Side-chain changes in a minibinder against a bacterial rhodanese domain-containing protein

Target sequence: MLVDALAPMIYAHSHLPGAINMPPSTVDTIRCARRMPDLATEIVVYCANPSCDDSVVTGQKLRELGYTNVRHYPGGKDEWKQLGLPLERAGKPFSAR

Starting binder sequence: LPEFLIRALNGNPSSTAAALQIMGYYVISLARKNPGDRSYRRLAEALREYAEARGVEISEELPEDEEDFEAAISLLIEEFEDEFDRFMDYVESR

The two are predicted to dock like this:
């Protein structure tokens, strides 16, 4: 499961393909149980770049809820774009400039 | 189309002003509802700076209806794509 920790407006503009949005303030038991009912599921959390701490905070909150396989993508959305990899917007491929 | 979006479209003199008001409804509202969230605060600051630099005044009296977020995003993508992309480029360059 790929988790975008960025603000909802930024996520809605574009995100990594298949990512769900979970900013730190949205991480709670009910929302997580709905989307990720298996505590052993692999989760990769990202935000914008290495200076963005939101992915660390989201990841810490997920571990506190009992998720056992939480990983971070520290390069984030900026690195993904630098590599020329596709983004997603409204369920369709989106190419950053 | 939700009524607050219709008011934003009718109450703003340019497509840039309308798009910024639409984004502002959600960006500023989230920062207010989550005052400890650094990312929401930074995004709200970026929106205010961007609007001020362009002479655009954003109403900070916000609707409470969260159901309209999807409609706002659809409107931004369909009618204000350039304005949406330009603001996000500004956010990324800060």
């Amino acid at each position: 499961m790929l988790v975008d920790a960025l603000a909802p407006m930024i996520y809605a503009h574009s995100h990594l393909p298949g990512a769900i949005n979970m900013p730190p303030s949205t991480v709670d038991t009910i929302r997580c149980a709905r989307r990720m009912p298996d505590l052993a599921t692999e989760i990769v959390v990202y935000c914008a770049n290495p200076s963005c701490d939101d992915s660390v905070v989201t990841g810490q909150k997920l571990r506190e809820l009992g998720y056992t396989n939480v990983r971070h993508y520290p390069g984030g959305k900026d690195e993904w774009k630098q590599l020329g990899l596709p983004l997603e917007r409204a369920g369709k491929p989106f190419s950053a400039r | 189309l939700p009524e607050f979006l219709i008011r934003a479209l009718n109450g703003n003199p340019s497509s840039t002003a309308a798009a910024l008001q639409i984004m502002g409804y959600y960006v500023i509202s989230l920062a207010r509802k989550n005052p400890g969230d650094r990312s929401y605060r930074r995004l709200a600051e970026a929106l205010r700076e961007y609007a001020e630099a362009r002479g655009v005044e954003i109403s900070e009296e916000l609707p409470e209806d969260e159901e309209d977020f999807e409609a706002a995003i659809s409107l931004l993508i369909e009618e204000f794509e350039d304005e949406f992309d330009r603001f996000m480029d500004y956010v990324e360059s800060r």

The site on the target centres on a largely nonpolar stretch, A7, P8, M9, I10 and A12, followed by H13. To one side lie P23, P24, S25 and the acidic pair D53 and D54, and to the other the basic K81 and R89. The 94-residue binder meets this surface with its second, third and fourth helices. All structures and outcomes here come from a structural model, so they are plausible predictions that no experiment has checked. Each step alters one or two binder residues and is compared with the working design, the best one found up to that point.

The first step is R38Q, in helix 3, where the arginine only grazes the target's D53. The result is a poorer predicted binder. The glutamine brushes the target's D54 instead, and the binder's D37 gains a hydrogen bond to the target's S25. These small shifts do not explain the loss.

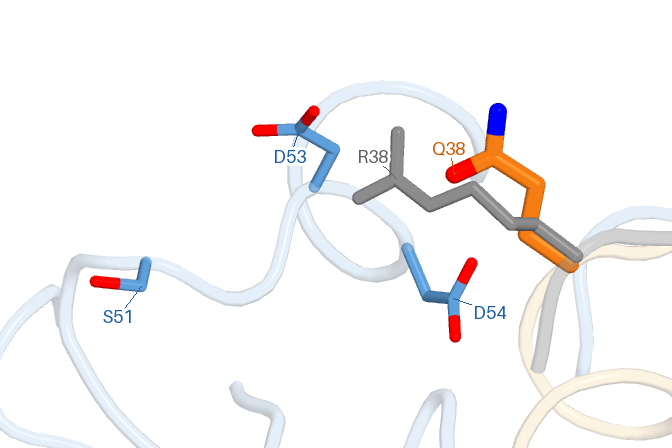
R38Q near the target's S51, D53 and D54, with the old side chain in gray, the new one in orange and target residues in blue. Dashes in these pictures mark polar contacts in a single prediction; the discussion ignores those that don't recur across predictions.

F84T replaces a helix 4 phenylalanine that rests against the target's M9 and H13. The predicted loss is large, and the model finds no reliable placement for the binder. Threonine is probably too small to cover the surface that the ring spans.

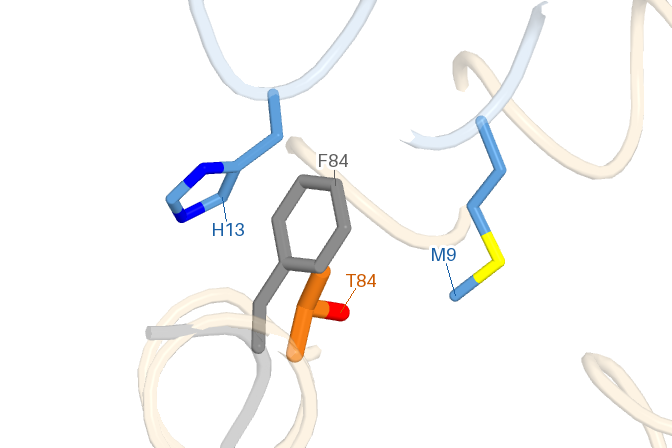
F84T with the target's M9 and H13.

F69I changes another ring in helix 4, this one lying over the target's P8, M9 and A12. The predicted effect is strongly negative, and again the binding arrangement is uncertain. Since isoleucine is also hydrophobic, the size and flat shape of phenylalanine appear to matter.

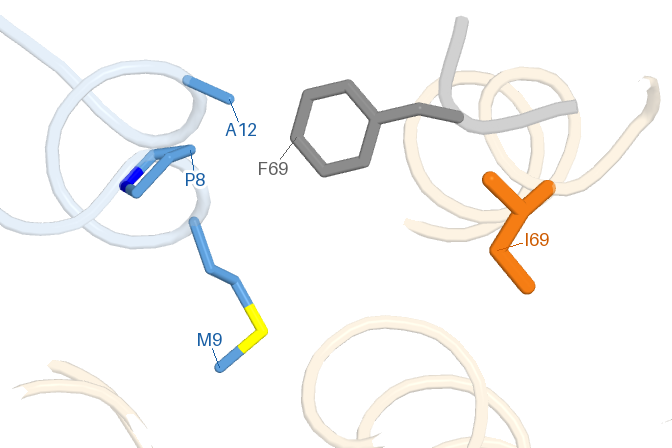
F69I with the target's P8, M9 and A12.

The next step pairs L43M with E81R. L43, in helix 3, contacts the target's I10, while E81, in helix 4, forms a salt bridge with the target's R89. Together they give a much poorer predicted binder that the model cannot dock with confidence. An arginine facing R89 could turn attraction into repulsion, but the methionine may also contribute.

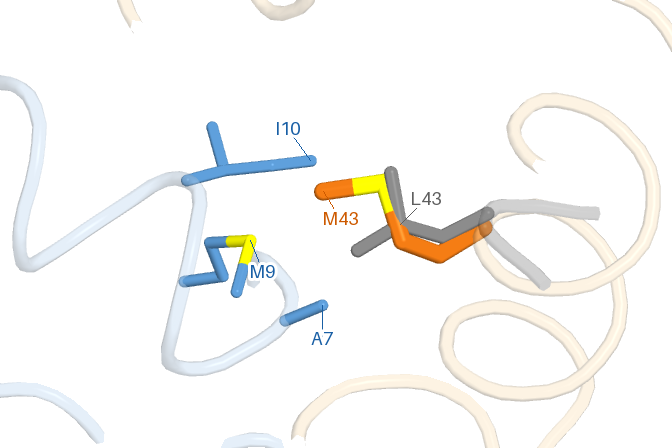
L43M with the target's A7, M9 and I10.

R38P returns to the arginine at the edge of the target's D53, and brings a predicted loss. Like glutamine, proline makes only a glancing contact with the target's D54, which offers little explanation.

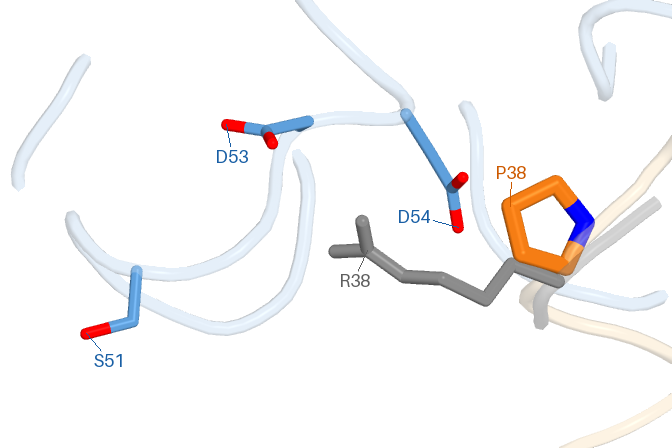
R38P near the target's S51, D53 and D54.

F69R puts a charged side chain in place of the ring covering the target's P8, M9 and A12. A large predicted loss follows. The arginine keeps no stable contact, and although the binder's D37 picks up a hydrogen bond, S39 and Y40 lose theirs and I73 leaves the target's M9. As with isoleucine, the likely cause is that the ring's fit to this nonpolar patch is not reproduced.

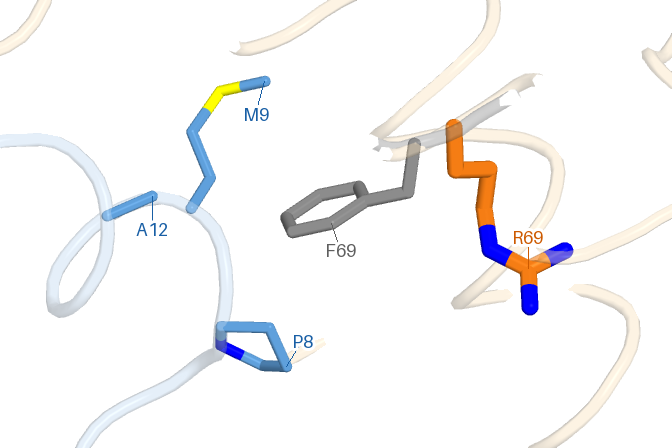
F69R with the target's P8, M9 and A12.

S39N and E81S are made together. S39, in helix 3, hydrogen-bonds to the target's D54, and E81 pairs with the target's R89. The predicted effect is negative. Asparagine preserves the hydrogen bond, but serine hardly reaches R89. The binder's Y40 also loses the target's P23 and S25, and F69 loses P8. The missing salt bridge is a plausible cause, though neither change is tested alone.

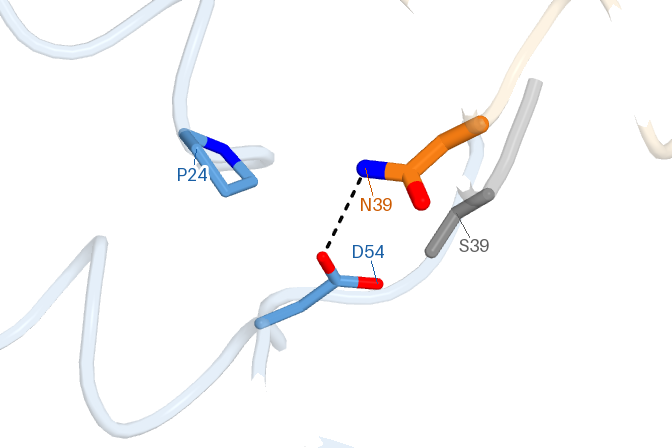
S39N with the target's P24 and D54.

S39D with M88Q alters the same serine beside the target's D54, along with a helix 4 methionine that touches the target's M9, I10 and H13. This variant is a far poorer predicted binder. The aspartate sits close to the like-charged D54, the glutamine retains only H13, and neighbouring contacts rearrange, with the binder's F69 leaving the target's P8 and M9. Charge repulsion and lost nonpolar packing could each be responsible.

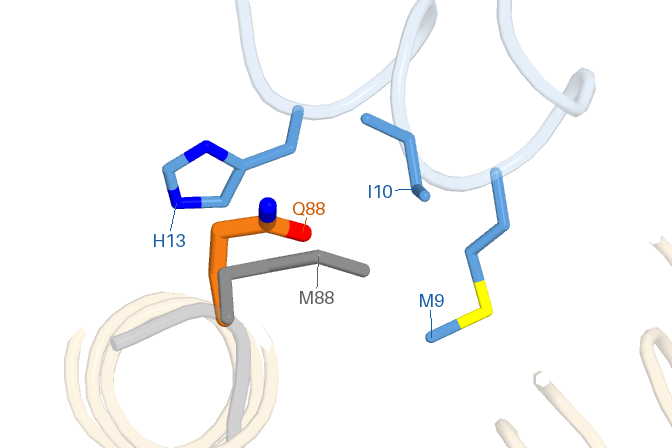
M88Q with the target's M9, I10 and H13.

S15P changes a helix 2 serine that has no lasting contact with the target. It yields a predicted gain, and P15 enters the working design. The proline also stays off the target, so contacts do not account for the gain. It may stiffen the backbone near the start of the helix, where proline is often well tolerated.

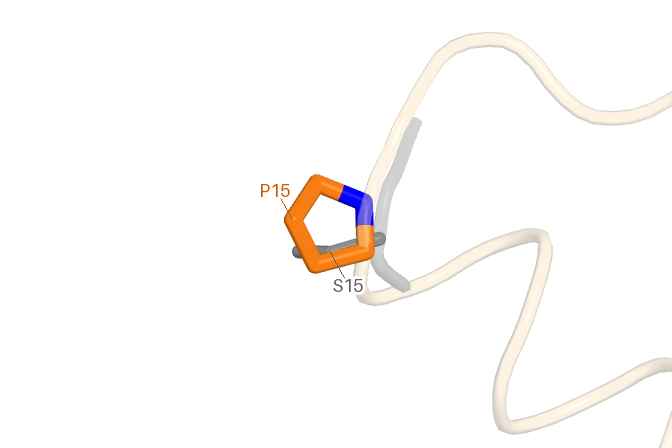
S15P, with no target residue close enough to be drawn.

N34H and Y40S come next. N34, in a loop, skims the target's S25, while Y40, in helix 3, lies against the target's A7, P8 and P23 and hydrogen-bonds to S25. The pair makes a better predicted binder, and both changes are carried forward. The histidine packs against S25, whereas the serine only brushes A7 and P8. The binder's D37 now settles on S25, with hydrogen bonds to its side chain and backbone, while S39 gives up its earlier hydrogen bond to the target's D54. Removing the bulky tyrosine may let the loop approach more closely, but the credit cannot be divided between the changes.

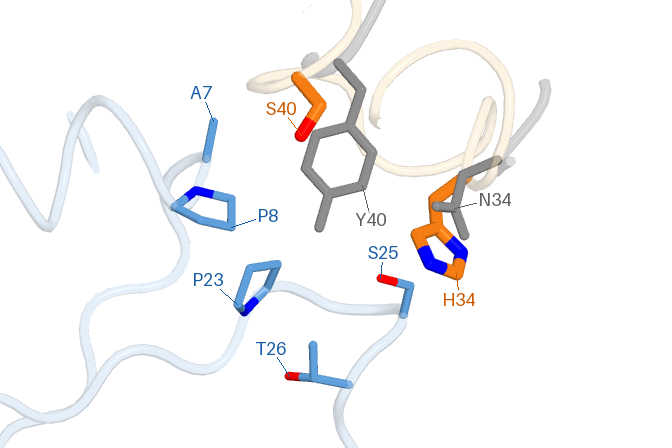
Y40S and N34H with the target's A7, P8, P23, S25 and T26.

R38S is tried in this new setting, where the arginine forms a salt bridge with the target's D53 and uses its backbone to hydrogen-bond to D54. The predicted effect is neutral, and R38 stays. Serine keeps the backbone bond, and the binder's Y26 gains contact with the target's M9. The salt bridge thus seems dispensable here, which cautions against blaming the earlier losses at this position on charge alone.

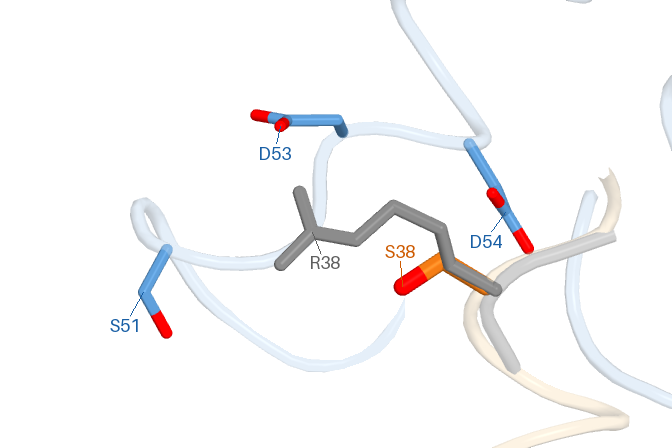
R38S near the target's S51, D53 and D54.

I77L and F84L both fall in helix 4, where I77 leans on the target's R89 and F84 covers the target's M9 and H13. The combination is a predicted loss. Both leucines keep those partners, but the binder's F69 and L76 lose contact with M9, suggesting looser packing around it.

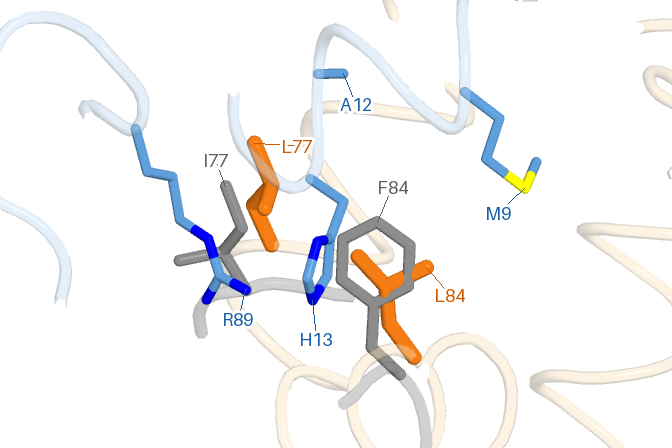
F84L and I77L with the target's M9, A12, H13 and R89.

F84L alone then replaces the ring on the target's M9 and H13. Its predicted effect is strongly negative, even though leucine still touches both. Taken with the threonine result, this suggests a need for a broad aromatic face. The contacts do not show why the single change fares worse than the pair.

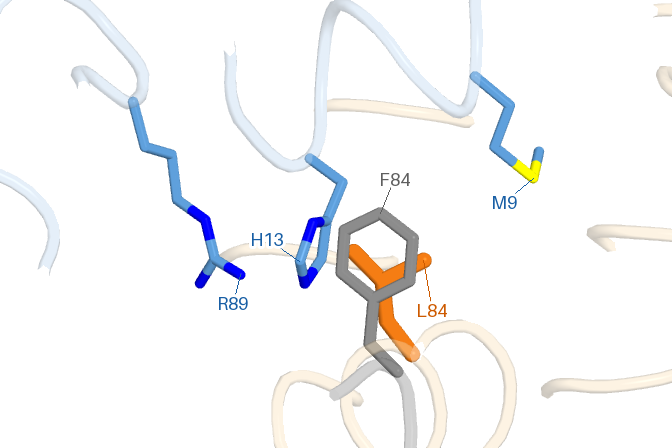
F84L with the target's M9, H13 and R89.

I77L alone exchanges the isoleucine beside the target's R89 for its isomer. There is no appreciable predicted gain or loss, so I77 remains. Leucine makes the same contact, which points to F84L as the source of the paired loss.

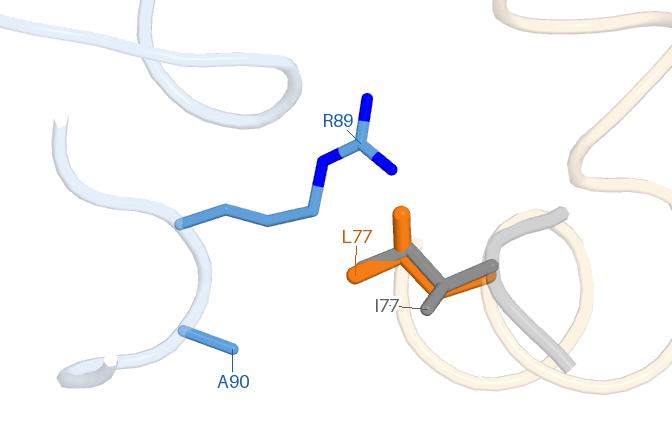
I77L with the target's R89 and A90.

V27I is combined with D89N. V27, in helix 2, touches the target's M9, and the binder's D89, in helix 4, has no regular partner on the target. Predicted binding is essentially unchanged, and neither is adopted. Isoleucine still meets M9, which gains the binder's Y26 and loses its L43, while asparagine just reaches the target's R97. There appears to be room for an extra carbon at position 27, with no evident benefit.

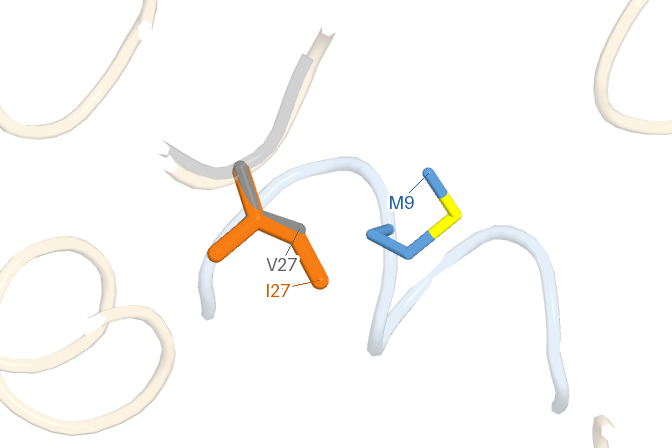
V27I with the target's M9.

D37K with F84L changes the loop aspartate that hydrogen-bonds to the target's S25, together with the ring on the target's M9 and H13. The predicted loss is large, with no dependable model of the complex. Lysine cannot accept hydrogen bonds as aspartate does, but F84L is already very costly alone, so the lysine's share is unknown.

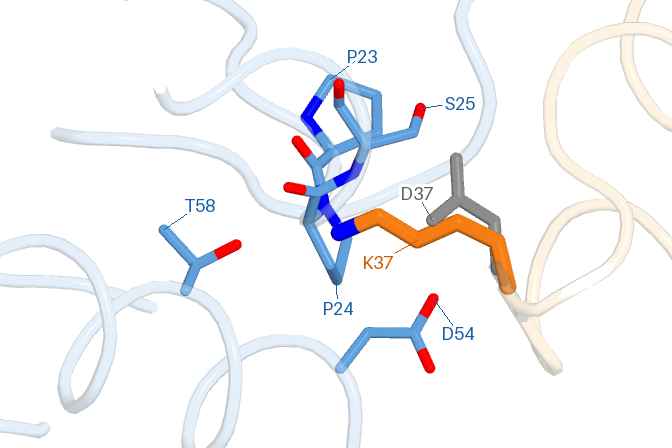
D37K, with the variant laid onto the earlier design's pose, near the target's P23, P24, S25, D54 and T58.

I28F enlarges a helix 2 residue that makes no consistent contact with the target. The variant is an equivalent predicted binder and is not retained. The phenylalanine likewise stays clear of the interface, which probably explains the tolerance.

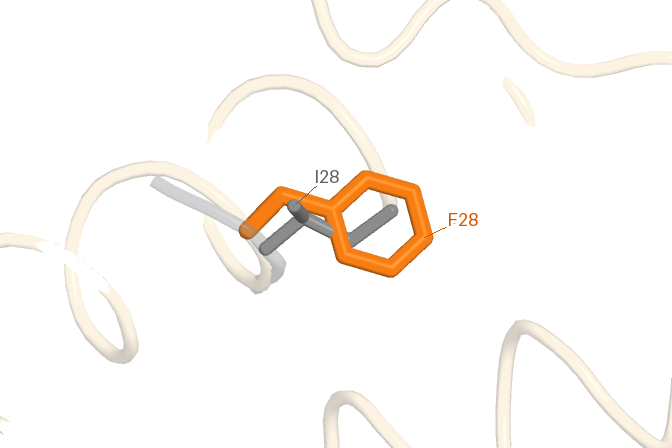
I28F, with no target residue close enough to be drawn.

D37S and D89E change the aspartate anchored on the target's S25 and the one without a regular partner. They produce a much poorer predicted binder. The serine loses the bonds to S25 and only grazes the target's P23, P24 and D54, and the glutamate scarcely meets the target's R97. The binder's S39 trades packing on the target's A7 for a hydrogen bond to D54. Loss of the S25 anchor is the likelier cause, although D37S is not isolated.

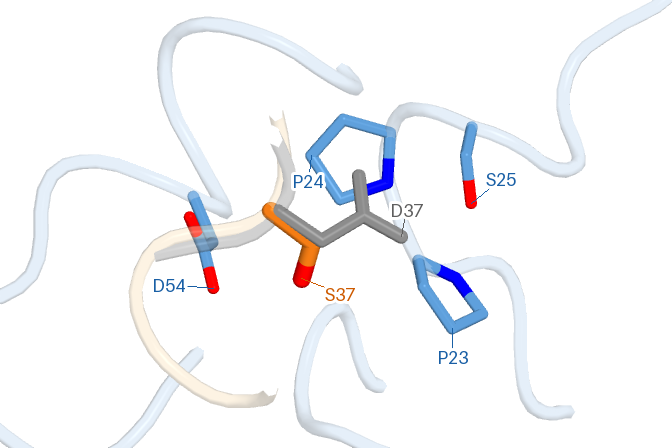
D37S with the target's P23, P24, S25 and D54.

Y26V shortens a helix 2 tyrosine that now only lightly touches the target's M9. The predicted effect is negative. Valine does pack against M9, but the binder's F69 loses that contact and R38 loses its backbone bond to the target's D54. The tyrosine may help hold its neighbours in position.

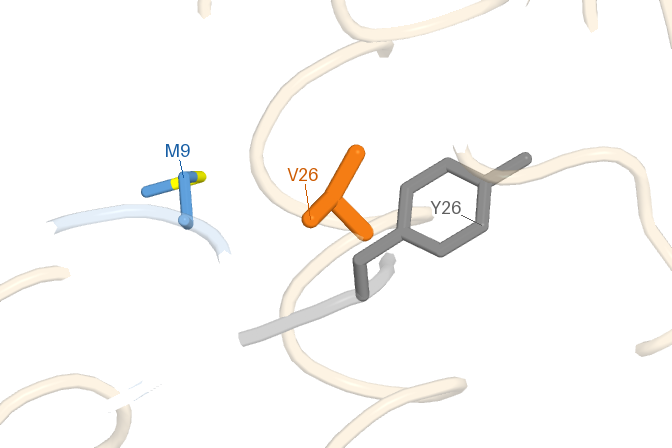
Y26V with the target's M9.

The best design overall carries S15P, N34H and Y40S. It is a far better predicted binder than the starting design, and its interface is modelled with confidence.

Final binder sequence: LPEFLIRALNGNPSPTAAALQIMGYYVISLARKHPGDRSSRRLAEALREYAEARGVEISEELPEDEEDFEAAISLLIEEFEDEFDRFMDYVESR

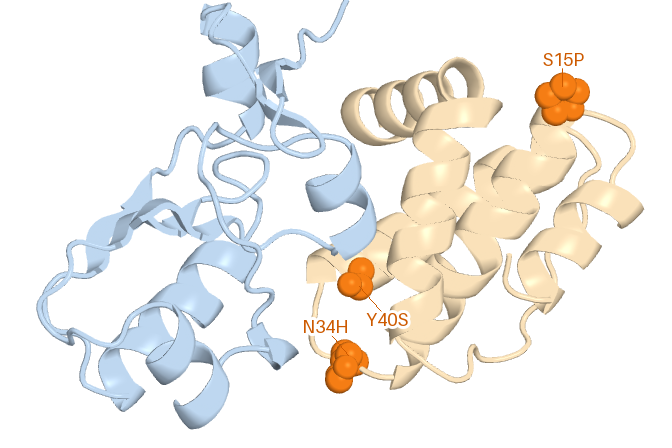
The final complex, with the target in pale blue, the binder in pale orange and the side chains that differ from the start as orange spheres.

The predictions favor a binder that encloses the target's M9 and its neighbours in nonpolar side chains, here M23, V27, L30, L43, F69, I73, L76, F84 and M88. The clearest preferences are for phenylalanine at binder positions 69 and 84, where every replacement tried is costly, even a hydrophobic one. Tyrosine is preferred to valine at 26, while 27 and 77 accept similar aliphatic residues.

Around this core, the predictions favor a close approach to the target's S25, with histidine at binder position 34, a hydrogen-bond-accepting aspartate at 37 and a small serine at 40, though the evidence comes from paired changes. Proline at 15 helps without touching the target. On the basic side, the binder's E81 and D85 pair with the target's R89, D85 also hydrogen-bonds to H13, and E92 pairs with K81. The modelled results argue against giving up either phenylalanine and, more tentatively, against removing the S25 anchor, making position 88 polar, or placing like charges opposite the target's D54 and R89.